Substitutions in an antibody Fv designed against a phage head-tail adaptor

The target is a putative SPP1-family phage head-tail adaptor from Aurantimonadaceae.

Target sequence: MPNAGSLKERIAFDAPVMSRDEYGGTVIGWEERTSCRAGLQYRNGGEQVMADRLSGTQTAVITVRRSSATAIITPQWRARDVRSGTIYNIREVRLPPDDPSVVEIMAQSGVAV

Starting Fv, numbered sequentially along each chain: VH: EVQLVESGGGLVQPGKSLKLSCEASGFDFDDYGMHWVRQAPGRGLESVAYINDDGSTIKYADAVKGRFTVSRDNAKNLLFLQMNILKSEDTAMYYCARDQNGLDYWGQGTMVTVSS VL: DIQMTQSPSSLPASLGDRVTINCQASQDINIYLNWYQQKPGKAPKLLIYYADKLADGVPSRFSGSGSGRDSSFTISSLESEDIGSYYCQQVYNMIQTFGPGTKLEIK

Structure prediction before any mutation:
């Protein structure tokens, strides 16, 4: 799965950027830190899929090659599918001990109607 | 085996241009971000530029912004650094390096000397 | 840019010594700090990534620790092949910045 042939999507990772408007209020924007090839797998069946249906959200596992740009991703960042524009909230970032070449990202999107 | 080989260094006058190349082999070049790092004689390491796997994300050190351009040709396994408006401060050994868990493989470097 | 400092700038040491090199960042960089060794006339070599993780093929006498603004690098028992310069590098932001280096010499 995590070999080059399995990483067929392109996902951008944005970090939050805090600024102030002209009235001193806080505005949260986003700065793209990197984009890379990614494997995108939606959860099929089981408890998480059922919870997604009840809440109207969609959970995906995003797999990317580990690098200095991807190893620093945190749950405060967001993932963005470059082709579709779909935004995912990052829920968890895993550095699998059995595969030091990848980062696994549990990400969740809201269902837009 | 992973190999990175820089070329294109040389002696050049201030204000002139030079283009460096880095040829990659032994790995799937288009899967990795790449860096240019330089070292002035007798000095420490200084990051110059970063480019991600497909070239869509590029970052530069402040000292070279507007003068240097990093690019890549993934079909030919080549990384480039176009250096314009060269200054004496740009005199350094220039390395290309692969980004994985840190800069895990480096070339042997190519020397750029900017002198009148 | 995140500014990095290292201490000491030069470190004479004897074979078998425990050697410690310190690195400080101008802001909190969490664990996102790497260490490199550069032997005279050679390209740098990655030793430690993300504060405390040993790169492949690096001997276990090398170690790192720290978080936030302060990090350290340790050689538990100095060997003659360890002569060279040592650099920390913040990897919290692009562009990644290096410390000024520490020159390790056998006295």
């Amino acid at each position: 799965m995590p070999n080059a042939g399995s990483l067929k999507e392109r996902i951008a990772f944005d970090a939050p950027v805090m600024s102030r408007d002209e009235y001193g209020g806080t505005v949260i924007g986003w700065e793209e830190r990197t984009s890379c090839r990614a494997g995108l797998q939606y959860r099929n069946g089981g408890e998480q899929v059922m919870a997604d249906r009840l809440s109207g959200t969609q959970t995906a596992v995003i797999t990317v090659r580990r690098s200095s740009a991807t190893a620093i991703i945190t749950p405060q960042w967001r993932a963005r599918d470059v082709r579709s524009g779909t935004i995912y909230n990052i829920r968890e970032v895993r550095l699998p001990p059995d595969d030091p070449s990848v980062v696994e990202i549990m990400a969740q999107s809201g269902v837009a109607v | 085996e992973v190999q990175l080989v820089e070329s294109g260094g040389g002696l050049v006058q201030p204000g002139k241009s030079l283009k460096l190349s880095c040829e990659a082999s032994g790995f799937d070049f288009d899967d990795y971000g790449m860096h240019w790092v330089r070292q002035a004689p007798g000095r420490g390491l200084e990051s110059v530029a970063y480019i991600n796997d497909d070239g869509s994300t590029i970052k530069y050190a402040d000292a070279v912004k507007g003068r240097f351009t990093v690019s890549r040709d993934n079909a030919k396994n080549l990384l480039f650094l176009q250096m314009n408006i060269l200054k004496s401060e740009d005199t350094a050994m220039y390395y290309c390096a692969r980004d994985q868990n840190g800069l895990d493989y480096w070339g042997q470097g190519t020397m750029v000397t900017v002198s009148s | 840019d995140i500014q990095m400092t290292q201490s000491p700038s030069s470190l004479p040491a004897s074979l078998g010594d425990r050697v410690t090199i310190n690195c400080q960042a101008s802001q909190d960089i969490n664990i996102y700090l790497n260490w490199y060794q550069q032997k005279p006339g050679k390209a740098p070599k990655l030793l430690i990534y993300y504060a405390d993780k040993l790169a492949d093929g690096v001997p276990s006498r090398f170690s790192g620790s720290g978080s936030g603004r302060d990090s350290s690098f340790t050689i538990s028992s100095l060997e003659s092949e360890d002569i060279g310069s040592y650099y920390c590098q913040q990897v919290y932001n692009m562009i990644q910045t290096f410390g000024p280096g520490t020159k390790l010499e056998i006295k």

All structures are computed rather than measured, so every effect on binding is a prediction.

(1) Light-chain Y92->S replaces a CDR-L3 tyrosine that only grazes target R33 and I72. The candidate outperforms the starting design in silico and becomes the baseline. The serine keeps a marginal contact with target I72. Light-chain Y32 gains packing on target A71, while heavy-chain D31 and N101 lose theirs on target R65 and R66, respectively. These shifts do not clearly explain the gain.

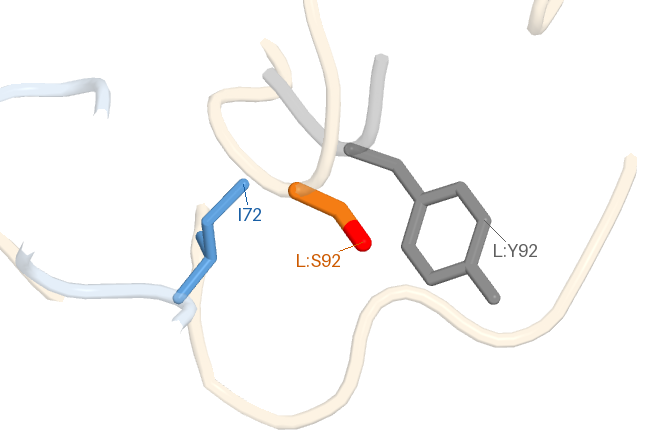
Light-chain Y92->S beside target I72, with the old side chain gray, the new one orange and the target blue. These views use one predicted model apiece and draw its polar contacts as dashes; a bond that most other predictions lack is treated as absent in the text.

(2) Heavy-chain N101->L alters a CDR-H3 asparagine that hydrogen-bonds to the backbone of target P100. It underperforms the baseline in silico. Leucine rests against target R66 and P100, and light-chain Y32 loses its packing on target I72. The added nonpolar contact apparently fails to compensate for the hydrogen bond.

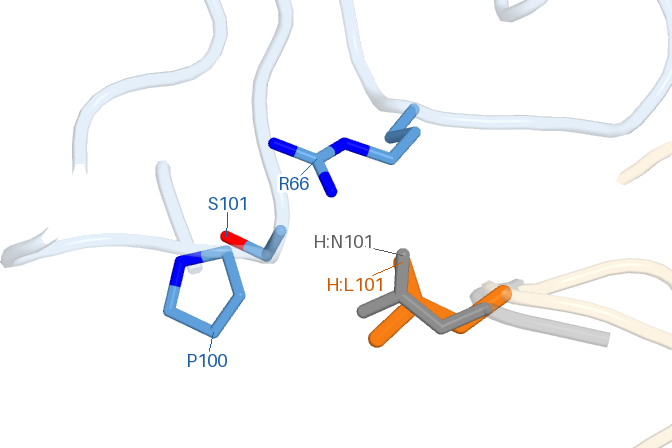
Heavy-chain N101->L with target R66, P100 and S101.

(3) Light-chain V91->F enlarges a CDR-L3 residue that just reaches target S68 and I72. In silico, this candidate outperforms the baseline by a wide margin and replaces it. Phenylalanine packs against both residues, probably filling space that valine leaves open. Heavy-chain D31 regains its packing on target R65, although light-chain Y32 loses its contacts with target A71.

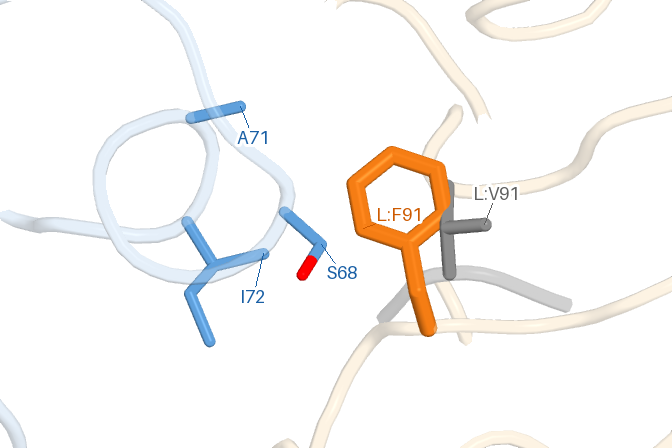
Light-chain V91->F with target S68, A71 and I72.

(4) Light-chain Y32->D puts a carboxylate in place of a CDR-L1 ring lying against target I72. The result greatly underperforms in silico. Aspartate forms a salt bridge with target R66, but light-chain Y50 and F91 lose their packing on target A71 and I72, respectively. Uncovering this nonpolar patch likely costs more than the ion pair and new heavy-chain contacts return.

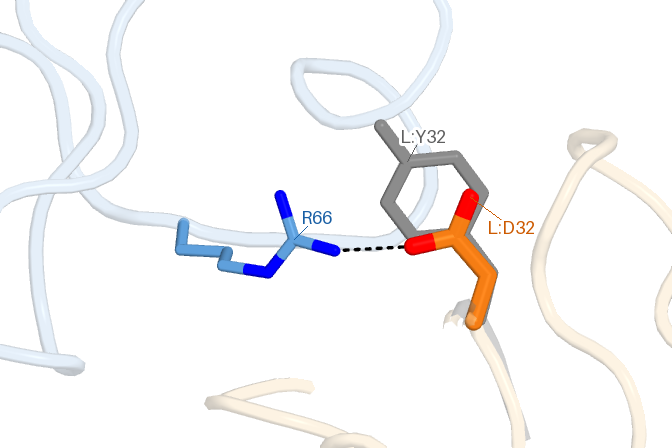
Light-chain Y32->D near target R66, with the previous binder superposed on the new pose.

(5) Heavy-chain D53->E + Q100->V changes a CDR-H2 aspartate salt-bridged to target R10 and a CDR-H3 glutamine packed against target M1. Together they underperform in silico. Neither new side chain makes more than glancing contact. Heavy-chain S56 gains hydrogen bonds, but heavy-chain Y32 and N101 lose theirs. Glutamate may be too long to preserve the salt bridge, though either substitution could be responsible for the outcome.

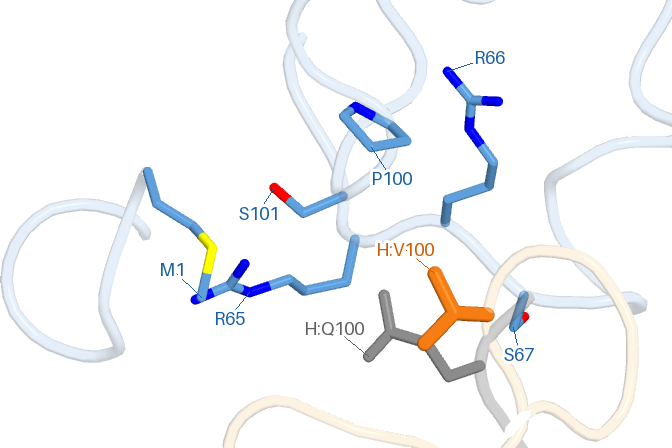
Heavy-chain Q100->V with target M1, R65, R66, S67, P100 and S101.

(6) Light-chain F91->W expands the ring that packs against target S68 and I72. Tryptophan underperforms phenylalanine in silico. It lies against target S67, S68 and A71 and no longer covers I72, while light-chain Y32 and Y50 lose packing on the same nonpolar patch. Despite new hydrogen bonds elsewhere, the site seems to have a preferred size, with valine too small and tryptophan too bulky.

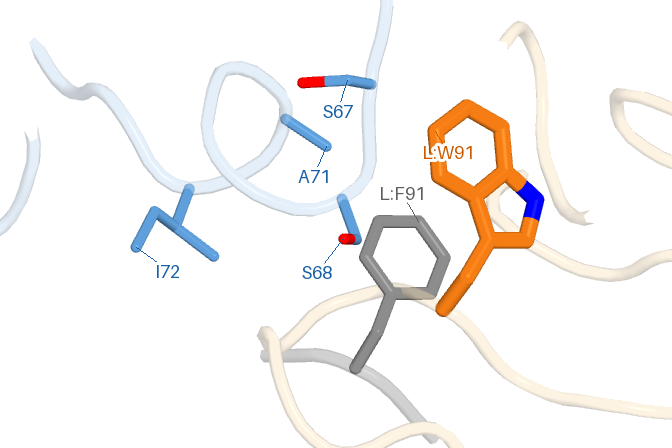
Light-chain F91->W with target S67, S68, A71 and I72.

(7) Heavy-chain G33->Y + Y50->L replaces a CDR-H1 glycine with no persistent contact and a CDR-H2 tyrosine that brushes target T34 and A69. The pair outperforms the baseline in silico and is carried forward. The new tyrosine hydrogen-bonds to target T34 and the S35 backbone, and packs against target C36, S67 and A69; leucine only skims target S68. Heavy-chain D31 and D53 also gain contacts. The smaller leucine may make room for the ring, but neither substitution is tested alone.

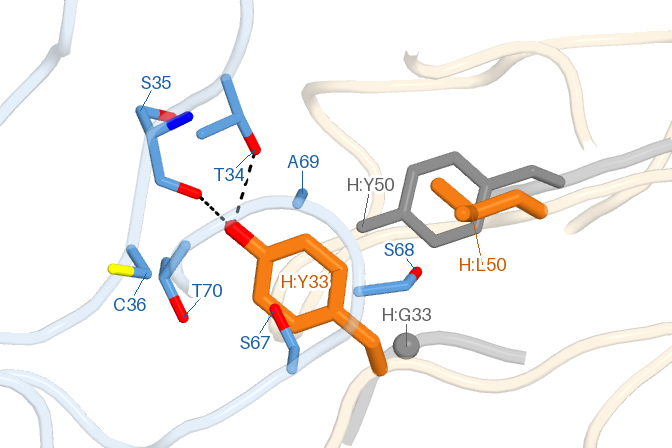
Heavy-chain G33->Y + Y50->L with target T34 to C36 and S67 to T70.

(8) Heavy-chain T57->S removes a methyl group from a CDR-H2 residue that packs against target T34 and hydrogen-bonds to the target S35 backbone. The candidate is about level with the baseline in silico and is not retained. Serine makes only faint contact with target R33, T34 and S35, suggesting that the threonine's interactions contribute little.

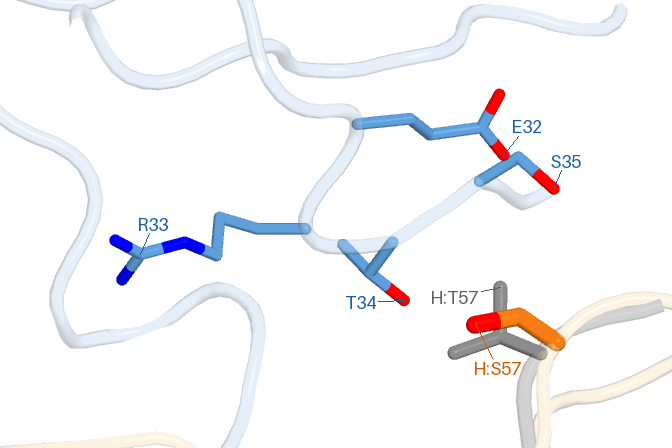
Heavy-chain T57->S with target E32, R33, T34 and S35.

(9) Heavy-chain D53->S + light-chain M94->I alters both chains. The aspartate pairs with target R10, packs against target C36 and hydrogen-bonds to the target R37 backbone; the CDR-L3 methionine rests on target A69. This combination underperforms markedly in silico. Serine scarcely reaches the target, and isoleucine makes no lasting contact. Lost charge pairing and lost nonpolar reach are both plausible causes.

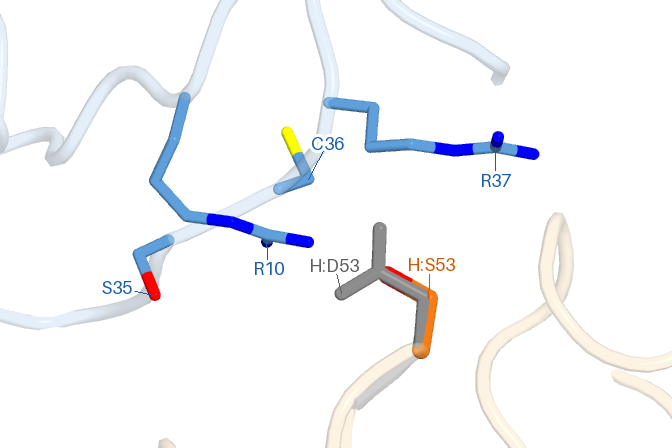
Heavy-chain D53->S with target R10, S35, C36 and R37.

(10) Heavy-chain T57->S + light-chain N30->G again trims the threonine contacting target T34 and S35, and removes a CDR-L1 side chain with no stable contact. Performance in silico is essentially unchanged, and the baseline stands. Serine again touches the target only lightly and glycine does not engage it, so both positions appear to tolerate these smaller residues.

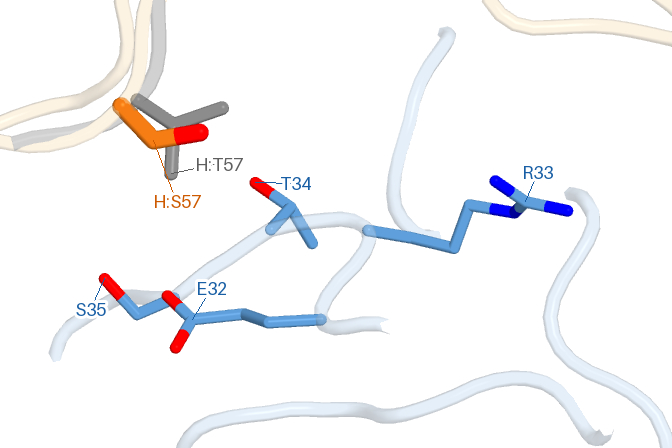
Heavy-chain T57->S beside target E32 to S35.

(11) Heavy-chain D54->K + light-chain M94->Q reverses the charge of a CDR-H2 residue that packs and pairs with target R10, and makes the residue on target A69 polar. In silico, the candidate underperforms by a large margin. Neither replacement holds a contact with the target. Repulsion between lysine and target R10 is a reasonable inference, but its effect cannot be separated from the loss of methionine.

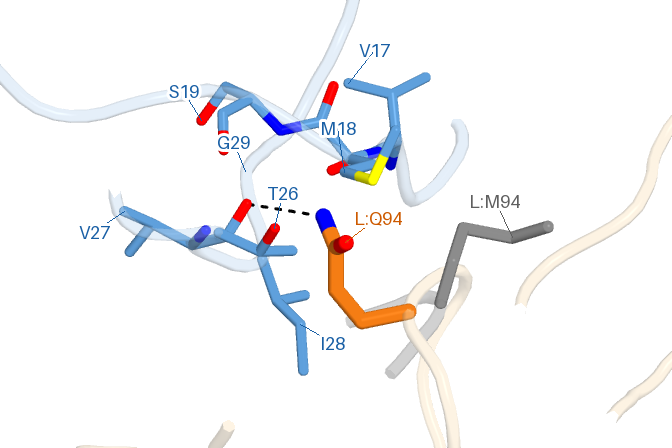
Light-chain M94->Q with target V17 to S19 and T26 to G29, the previous binder superposed on the new pose.

(12) Heavy-chain Y33->R + T57->S replaces the tyrosine that spans the target's T34 to C36 strand and its S67 to A69 loop, along with the threonine on that strand. The pair strongly underperforms in silico. Arginine still packs against target S67 and A69 but lacks the strand contacts, serine merely grazes target R33, and light-chain M94 loses its packing on target A69. Because heavy-chain T57->S alone is neutral, the arginine substitution is the likelier cause.

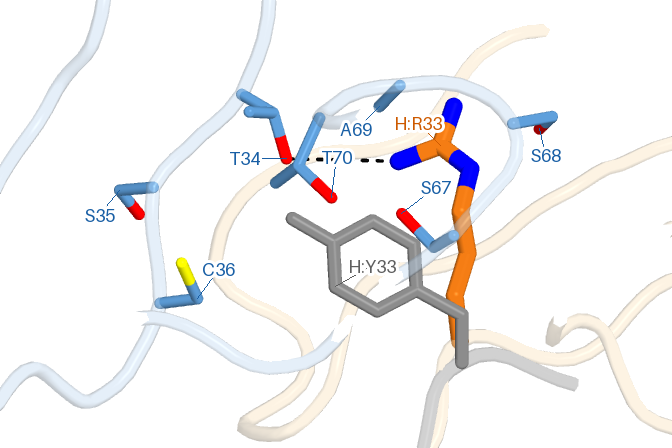
Heavy-chain Y33->R with target T34 to C36 and S67 to T70.

(13) Heavy-chain N52->I + S56->Y exchanges two CDR-H2 residues that hydrogen-bond to target S35, the asparagine to its backbone. The candidate greatly underperforms the baseline in silico. Isoleucine makes only slight contact, tyrosine has no consistent partner, and heavy-chain T57 loses its hold on the strand. Small polar side chains probably suit this surface better, although the individual effects are unresolved.

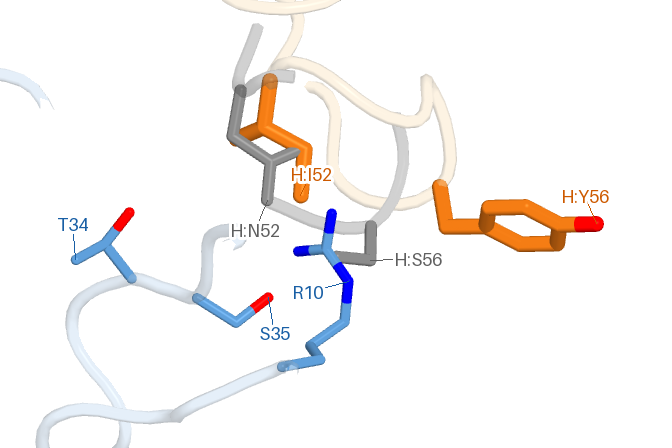
Heavy-chain N52->I + S56->Y with target R10, T34 and S35.

(14) Light-chain Y32->F removes the hydroxyl from the ring against target I72. The two designs perform comparably in silico, and tyrosine stays. Phenylalanine packs against target A71 and I72. Taken with the aspartate result, this suggests that the ring matters and the hydroxyl is dispensable.

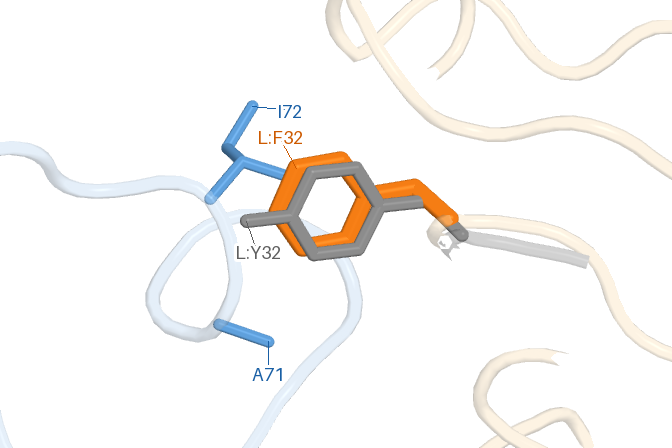
Light-chain Y32->F with target A71 and I72.

(15) Light-chain Y32->F + D52->N combines the same change beside target I72 with neutralization of a CDR-L2 aspartate that has no regular target contact. It roughly matches the baseline in silico and is not adopted. The ring again covers target A71 and I72, while asparagine remains unengaged, implying that this charge matters little.

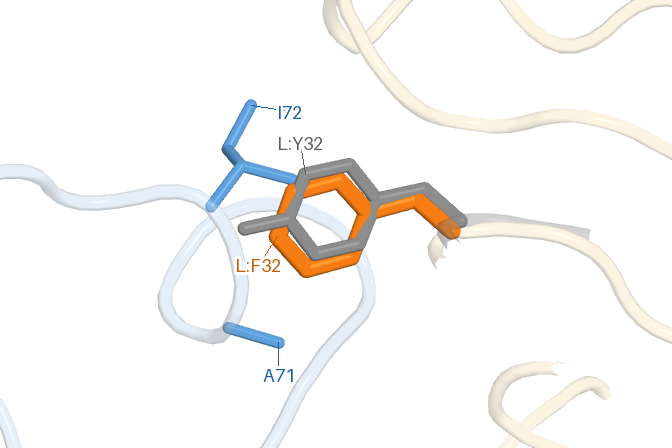
Light-chain Y32->F beside target A71 and I72.

(16) Heavy-chain D53->T changes only the aspartate that engages target R10, C36 and the R37 backbone. Threonine underperforms in silico. It keeps none of these contacts; heavy-chain D54 also loses packing on target R10, and heavy-chain D31 loses its backbone hydrogen bond to target R65. Together with the glutamate and serine candidates, this suggests a need for both the charge and the length of aspartate.

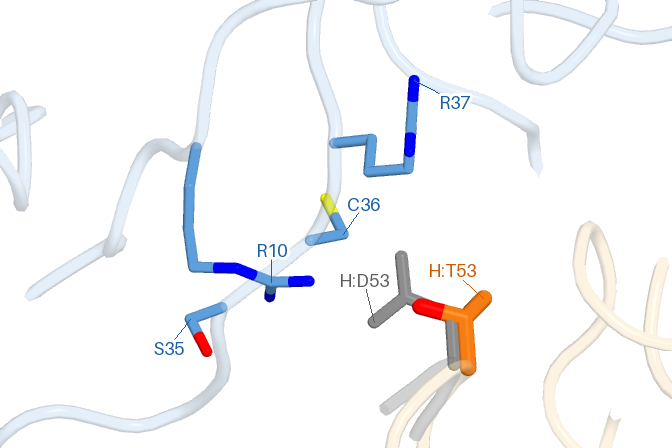
Heavy-chain D53->T with target R10, S35, C36 and R37.

The best design is candidate 7, which carries heavy-chain G33->Y + Y50->L and light-chain V91->F + Y92->S. It far outperforms the starting design in silico, and its interface is predicted with confidence.

Final Fv: VH: EVQLVESGGGLVQPGKSLKLSCEASGFDFDDYYMHWVRQAPGRGLESVALINDDGSTIKYADAVKGRFTVSRDNAKNLLFLQMNILKSEDTAMYYCARDQNGLDYWGQGTMVTVSS VL: DIQMTQSPSSLPASLGDRVTINCQASQDINIYLNWYQQKPGKAPKLLIYYADKLADGVPSRFSGSGSGRDSSFTISSLESEDIGSYYCQQFSNMIQTFGPGTKLEIK

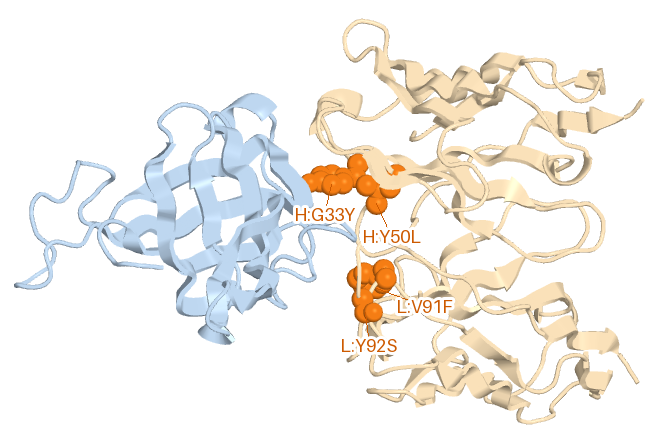
The final complex, with the target pale blue, the binder pale orange and side chains that differ from the start as orange spheres.

The predictions favor a binder that meets the target's arginines with aspartates: heavy-chain D53 and D54 at target R10, heavy-chain D30 and D31 at target R37, and heavy-chain D31 also at target R65. Along the target strand around S35, they favor small hydrogen-bonding residues at heavy-chain 52 and 56, with heavy-chain Y33, accompanied by L50, bridging to the neighboring target loop. That loop is best served by aromatic packing on target I72, from phenylalanine at light-chain 91 and tyrosine or phenylalanine at light-chain 32. Light-chain M94 covers target A69 but is never varied alone, and heavy-chain D99 and light-chain Q96 supply untested hydrogen bonds to target S68. Serine is preferred to tyrosine at light-chain 92, for unclear reasons.

The predictions disfavor candidates that remove, lengthen or reverse the acidic side chains facing target R10, or that trade hydrogen bonds for nonpolar bulk, as at heavy-chain 101. They also argue against arginine at heavy-chain 33, aspartate at light-chain 32 and a ring as large as tryptophan at light-chain 91.